Nanobody mutations against a DUF1508 domain-containing protein

Target, a DUF1508 domain-containing protein or one domain of it: MNSIMLLLITHTTRLLSCLSEAMRQRQAEWFTNRSGHSSFRAEVVQSDGGFTAIISRRTGYSSRDWQYQQLASAGQFATARKALRAGRQMAQQMAGLRYRFD

Starting nanobody: QVQLQESGGGLVQPGGSLRLSCAASGRSISTYNVSWFRQAPGKEREFVAVAFSEGGATFYADSVQGRFTVSRDDAKNTVYLQMNSLKPEDTAVYYCAIIPPSGRKGGFEYWGQGTQVTVSA

Predicted starting complex, target first:
């Protein structure tokens, strides 16, 4: 492998790592409701024909009591960025829900 | 102010289909994401589906994915929930709702009165 090809491969790998880390950081954010009992997060997975946004719900007031549930999903986005944008909008809406019943 | 009214519920056999409608009045729904929730007796209200206003994105709860389809007709100010391959577990009161994002200015929840769906053998 000549030096020019190694440079191109290394640069591409570093760029993909930076984009992957940015996507990972956005996928780690929980949006918590007013009571603090429920939190919602969007994650993106690659699926046949595109990308799927997955919405998770976390319930409980303490990390020792946390329960996790997959709440919803949406496919088939053409890009991971679009999937994550839509999923995060969904998670933010769920966190904004004001209901007094469980 | 927005008022939401569901219709189209009823009694159906397992494997059957129903189409619910959510008619909005008072304001256009063209800029709002409209969601469907359901509540069975003794259970908490759970998310079913949402139709986003922009881009046509739709989200579904895992329990209904592939069986239910949410759609919107902004010209008729109405959102629909097509329910296919119905199961007894789908028995619930179905509500449509507009839920603004957390922290959004002037964002109040709007809920319909609900429509009963009963799936029994």
């Amino acid at each position: 492998m000549n030096s020019i090809m190694l440079l191109l491969i290394t640069h591409t790998t570093r760029l993909l790592s930076c984009l992957s880390e940015a996507m990972r950081q956005r996928q780690a954010e929980w949006f918590t409701n007013r009571s603090g009992h429920s939190s919602f997060r969007a994650e993106v997975v690659q699926s046949d024909g595109g990308f799927t946004a997955i919405i998770s719900r976390r319930t409980g007031y303490s990390s020792r009591d946390w329960q996790y549930q997959q709440l919803a999903s949406a496919g088939q986005f053409a890009t991971a960025r679009k999937a994550l944008r839509a999923g995060r909008q969904m998670a933010q809406q769920m966190a904004g829900l004001r209901y007094r019943f469980d | 102010q927005v008022q939401l009214q569901e219709s189209g519920g009823g009694l159906v056999q397992p494997g059957g289909s129903l189409r619910l409608s959510c008619a909005a009045s008072g304001r256009s729904i063209s800029t709002y994401n409209v969601s469907w929730f359901r509540q069975a007796p003794g259970k908490e209200r759970e998310f079913v589906a949402v139709a986003f206003s922009e881009g046509g994105a739709t989200f579904y709860a895992d329990s209904v994915q592939g069986r239910f389809t949410v759609s919107r007709d902004d010209a008729k100010n109405t959102v629909y929930l097509q329910m296919n391959s119905l199961k007894p577990e789908d028995t619930a009161v179905y509500y449509c709702a507009i839920i603004p994002p957390s922290g959004r200015k002037g964002g109040f929840e709007y809920w319909g009165q609900g429509t009963q769906v009963t799936v029994s053998a």

Residues were numbered sequentially along each chain, without an antibody scheme. The site spanned target strands, a helix and the loop beyond it. The binder's CDR2 and framework lay across the strands and helix, CDR1 reached target Q93, and CDR3 followed the helix toward target L97 and R98. All structures and outcomes here were model predictions, not experimental results.

The first candidate, I29->L with P101->D and E109->S, was evaluated for binding, and the prediction was strongly unfavorable. Binder I29 had made no steady contact, P101 had rested on target Q93, and E109 had lain against target L97 and R98, hydrogen-bonding to the latter's backbone. The mutant could not be placed reliably. Serine may have been too short for that bond, but its effect was not isolated.

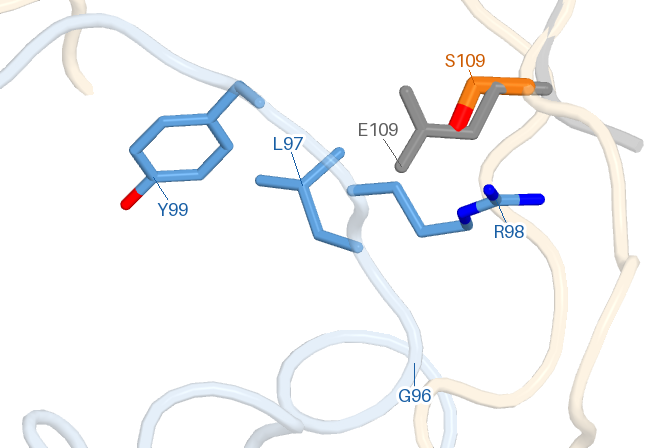
E109->S, overlaid on the earlier pose near target G96, L97, R98 and Y99, with the old side chain gray, the new one orange and target residues blue. Here and below, any dashes link polar atoms that lie close in one sampled model; the discussion ignores those that don't recur across predictions.

Once F59->N was introduced, the nanobody became a much weaker predicted binder. In CDR2, F59 had sat between target strand residues A53, I55, S73 and A74 and helix residues A86, G87 and M90. No dependable pose remained, probably because a small polar amide could not fill this largely nonpolar pocket.

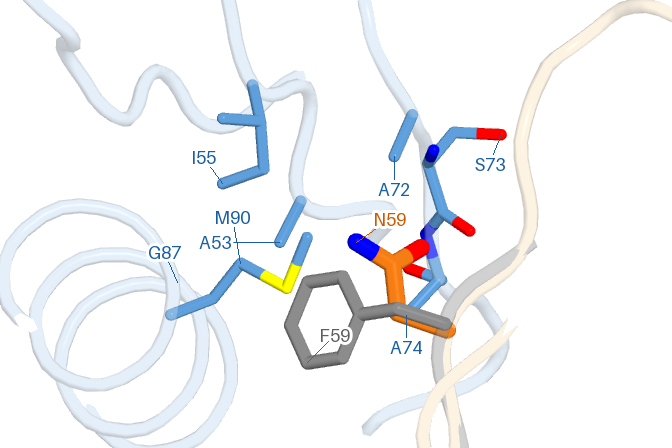
F59->N, overlaid on the earlier pose among target A53, I55, S73 and M90.

Computed for A57->L with K105->R and G106->S: tighter binding. In CDR2, L57 kept alanine's contact with target F77 and added A86. In CDR3, position 105 still had no steady contact, while S106 newly grazed target R98. Binder E44 lost target D102, and binder S102 lost target A95 and its backbone bond to Q92. Leucine's extra nonpolar surface plausibly outweighed these losses, though it was not tested alone. All three mutations entered the baseline.

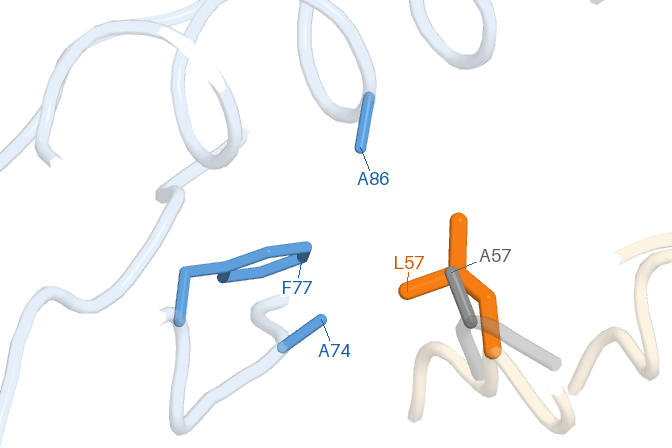
A57->L beside target A74, F77 and A86.

Predicted binding after F52->Y and I99->L was greatly reduced. Binder F52 had leaned on target Q89 and M90, and I99 on target Q93 and L97. The candidate had no trustworthy pose, so its contacts could not show whether the added hydroxyl or the shifted branch was responsible.

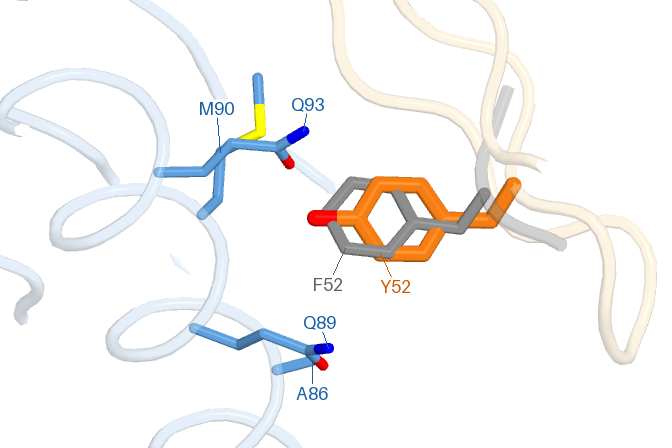
F52->Y near target A86, Q89, M90 and Q93.

Tried N33->Y with F59->L; binding dropped steeply, per model. In CDR1, N33 had hydrogen-bonded to target Q93, while binder F59 had filled the pocket between strands and helix. Placement became uncertain. Tyrosine might have crowded the helix, and leucine might have underfilled the pocket.

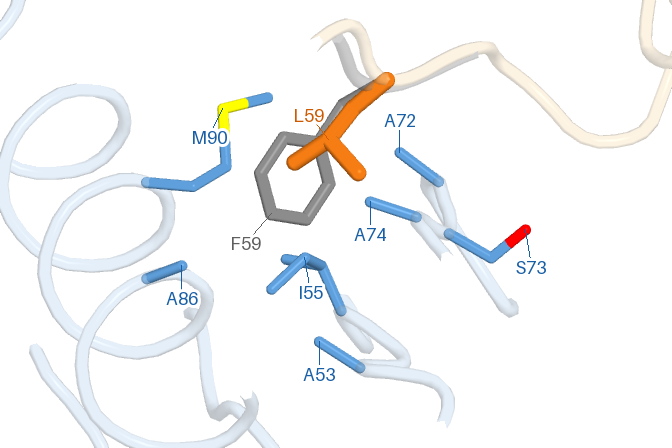
F59->L, superimposed on the earlier pose among target A53, I55, A72 and M90.

F52->M was evaluated next, and the predicted effect on binding was favorable. This CDR2 position kept its contact with target Q89 but lost M90, so contacts alone did not explain the gain. A flexible side chain may have fitted the helix more easily than a rigid ring. M52 joined the baseline.

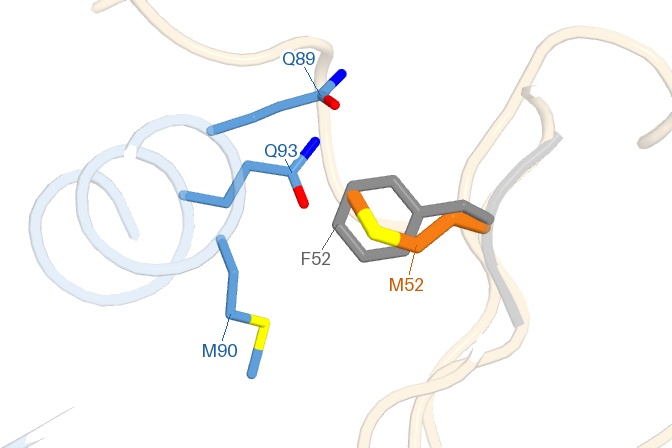
F52->M beside target Q89, M90 and Q93.

With E109->Y introduced, the nanobody became a far weaker binder in the model. The CDR3 glutamate had lain against target L97 and R98 and hydrogen-bonded to the backbone of R98 and Y99. Tyrosine gave no reliable pose. A carboxylate can accept bonds from neighboring backbone NH groups, an arrangement a bulky phenol probably could not reproduce.

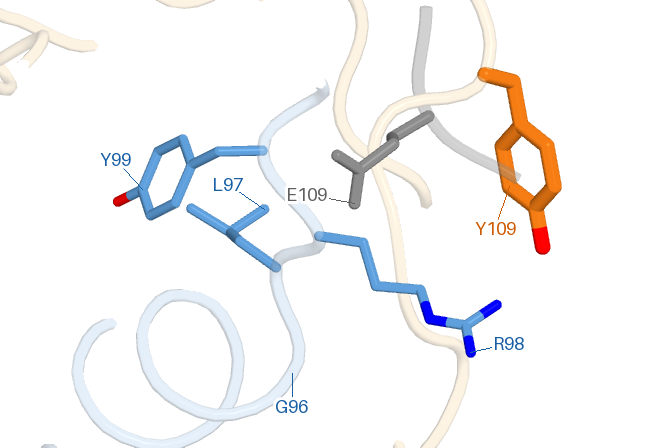
E109->Y near target G96, L97, R98 and Y99.

Computed for L57->I, F59->Y and P101->S together: much weaker binding. Binder L57 had touched target F77 and A86, F59 had occupied the pocket, and P101 had only brushed target Q93. The new complex was too uncertain to read. A hydroxyl in the nonpolar pocket was a plausible cause, although this candidate could not separate the mutations.

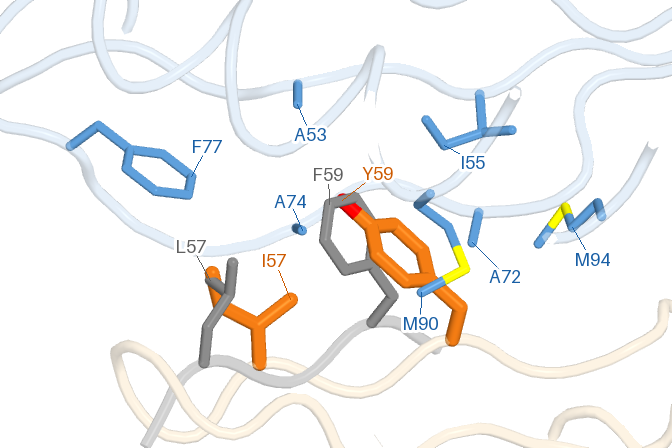
F59->Y and L57->I among target A53, I55, F77, M90 and M94.

Modelled binding after I99->H, S102->N and E109->W, all in CDR3, was sharply reduced. H99 stayed against target Q93 and hydrogen-bonded to it, but lost L97. N102 gave up serine's contacts with target Q89 and Q93 and its bond to Q92. W109 kept target L97 but lost R98 and Y99, bonding instead to the backbone of G96. Binder F37 and F59 also lost target F101 and A72, respectively. The new bonds apparently could not offset a looser fit along the helix and loop.

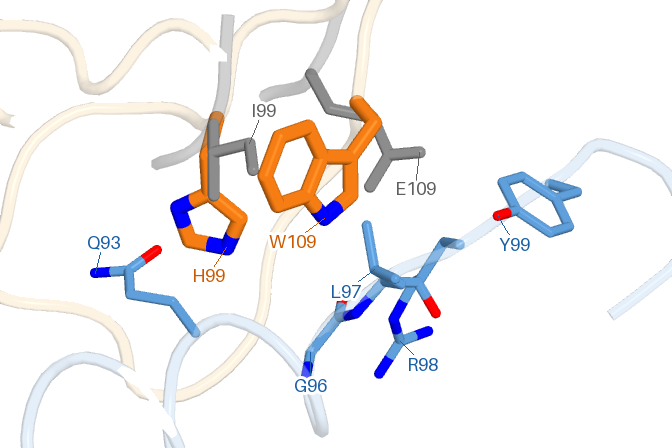
E109->W and I99->H near target Q93, G96, L97, R98 and Y99.

Tried F59->Y alone; predicted binding fell heavily. Phenylalanine's snug seat between target I55, M90 and their neighbors gave way to an uncertain pose. The only addition was a hydroxyl, suggesting that the pocket lacked either room or a hydrogen-bond partner for it.

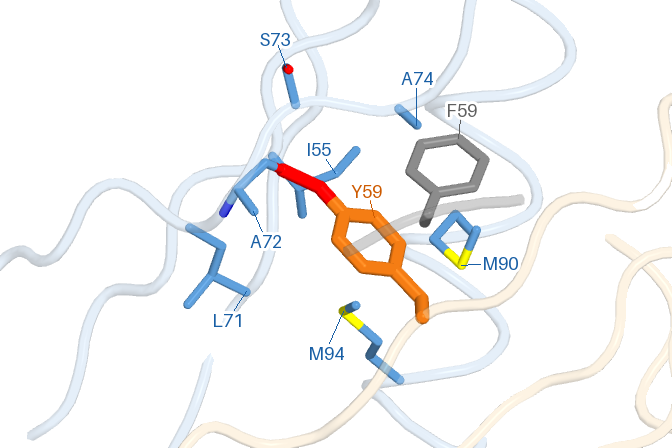
F59->Y among target I55, L71, A72, M90 and M94.

T31->N with L57->P was evaluated for binding, and the computed call was favorable. CDR1 position 31 had no steady contact before or after. P57 retained target F77 and A86, and binder M52 gained target M90. Proline may have stiffened CDR2 in a useful shape while preserving nonpolar contact, but an indirect contribution from N31 remained possible. Both were carried into the baseline.

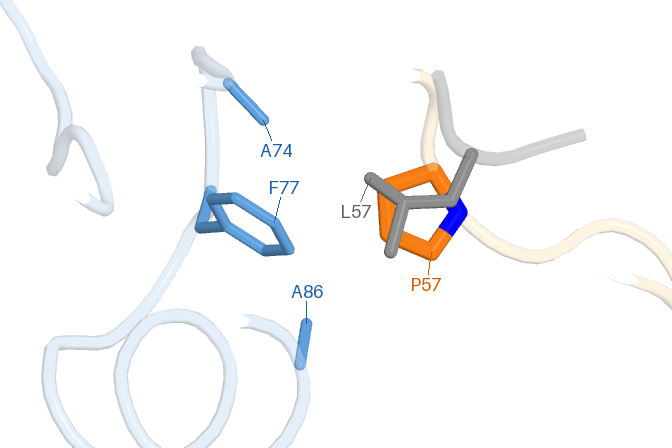
L57->P beside target A74, F77 and A86.

Once N33->K, F59->I and G107->N were introduced, the nanobody was expected to bind far more weakly. Binder N33 had hydrogen-bonded to target Q93, F59 had filled the pocket, and G107 had skimmed target R98. No convincing pose emerged. Branched isoleucine was probably a poor substitute for a flat ring, though the other mutations could also have hurt.

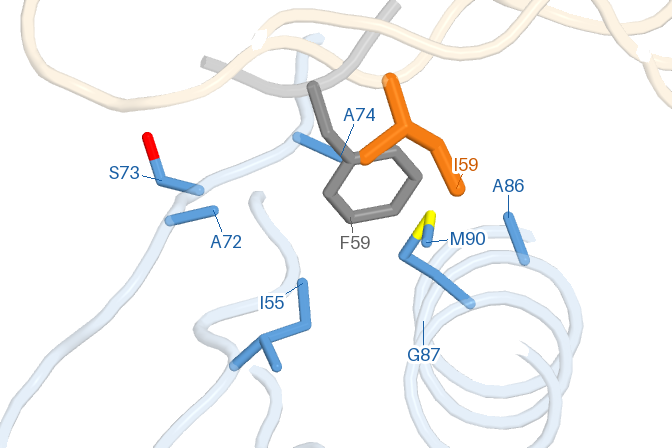
F59->I among target I55, A72, A86, G87 and M90.

Computed for E109->Q: much weaker binding. Glutamine still lay against target L97 and R98, but its hydrogen bonds went to the backbone of G96 and R98 instead of R98 and Y99. The amide preserved size while removing the charge and turning an acceptor into a donor. This suggested that the loop favored the carboxylate itself, perhaps helped by the positive charge of target R98.

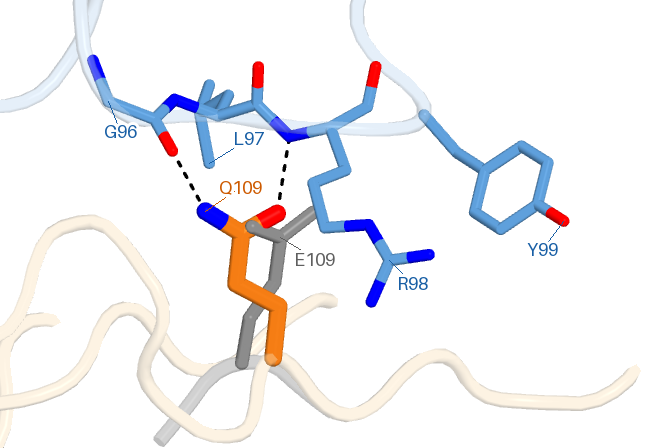
E109->Q beside target G96, L97, R98 and Y99.

Predicted binding after P101->N was essentially unchanged. Both proline and asparagine only grazed target Q93, so this CDR3 side chain seemed to contribute little. The baseline kept P101.

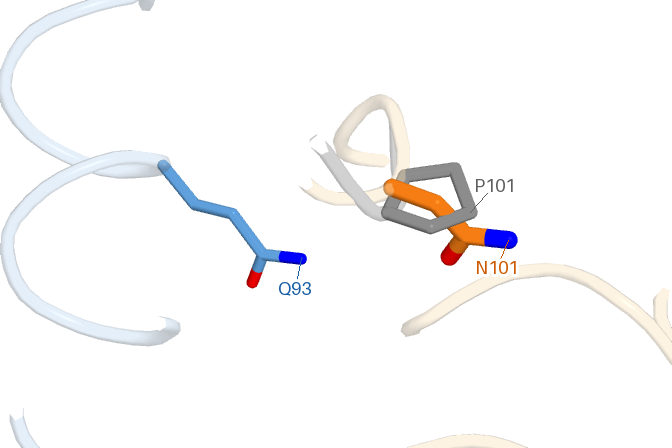
P101->N near target Q93.

Tried P100->V; binding dropped sharply, per model. Proline had lightly touched target Q93, whereas valine made no steady contact. Binder S35 gained a hydrogen bond to Q93, and binder P101 settled against it. These contacts did not explain the drop; the ring of P100 may have been holding CDR3 in shape.

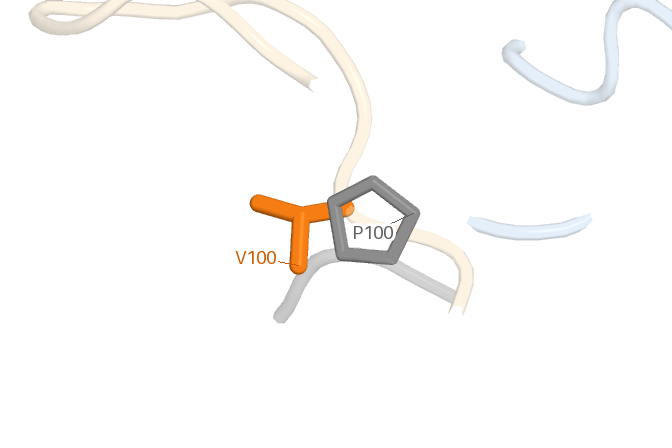
P100->V, with no target residue close enough to be drawn.

The combination of T58->I, F59->Y and P100->N was evaluated, and the binding prediction was strongly unfavorable. Binder T58 had brushed target S73 and A74, F59 had sat in the pocket, and P100 had grazed target Q93. The candidate could not be positioned with confidence. F59->Y had already caused a large predicted loss alone, leaving the other mutations' effects unclear.

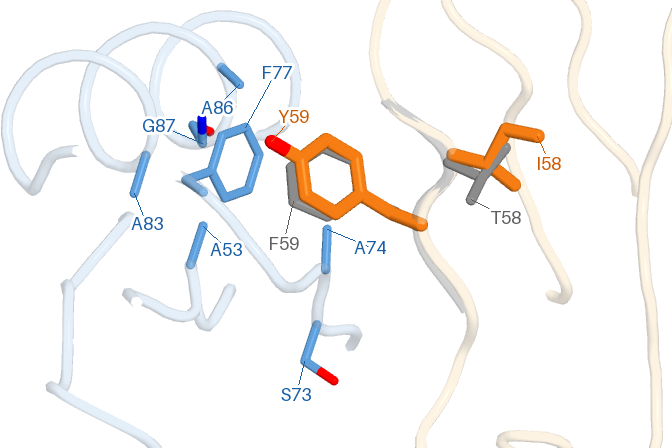
F59->Y and T58->I, overlaid on the earlier pose near target A53, S73, A74, F77 and A86.

Once F59->L was introduced alone, the nanobody became a much weaker predicted binder. Phenylalanine had bridged the target's strands and helix, while leucine yielded no dependable pose. Nonpolar character was apparently insufficient without the ring's size and flat shape.

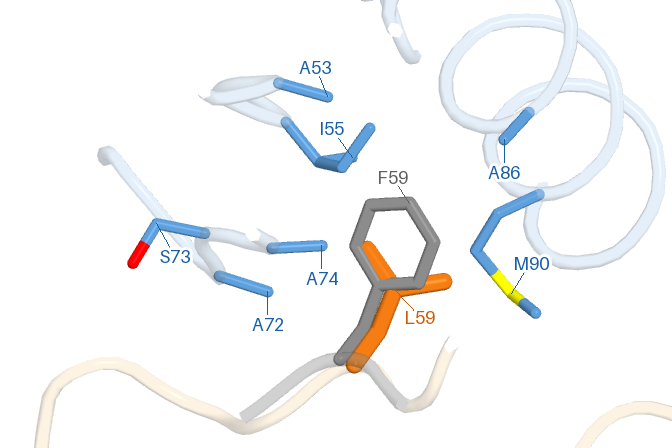
F59->L among target A53, I55, A72, A86 and M90.

The best design was the last baseline, carrying T31->N, F52->M, A57->P, K105->R and G106->S. It was predicted to bind far better than the start, with a confidently modelled interface.

Final sequence: QVQLQESGGGLVQPGGSLRLSCAASGRSISNYNVSWFRQAPGKEREFVAVAMSEGGPTFYADSVQGRFTVSRDDAKNTVYLQMNSLKPEDTAVYYCAIIPPSGRRSGFEYWGQGTQVTVSA

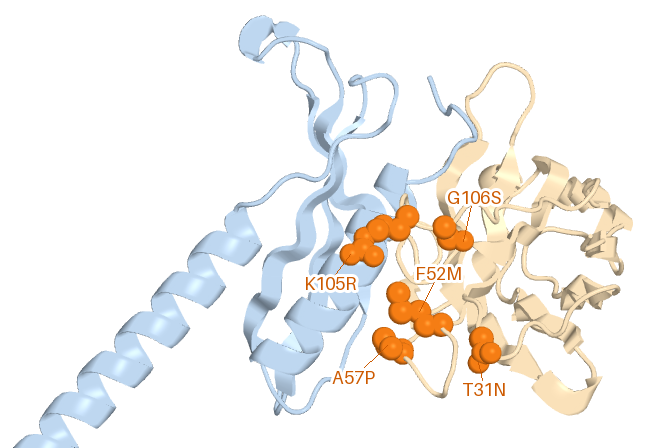
The whole final complex, with the target pale blue, the binder pale orange and side chains that differ from the start as orange spheres.

The predictions favored two binder anchors: phenylalanine at 59, in the pocket between the target's strands and helix, and glutamate at 109, bonded to the backbone of target R98 and Y99. They also favored methionine over phenylalanine at 52, and proline at 100, probably for loop shape. Nonpolar leucine or proline at 57, against target F77 and A86, accompanied gains but was never isolated. Position 101 tolerated asparagine.

The best model also kept binder N33 bonded to target Q93 and I99 against target Q93 and L97, though neither was mutated alone. Its untested framework supplied F37, F47 and V50 around target M90 and M94, a backbone bond from Y60 to target S73, and a salt bridge from E44 to target R57. The changes to avoid, by these predictions, were smaller or hydroxyl-bearing side chains at 59, neutral or aromatic replacements at 109, and valine at 100.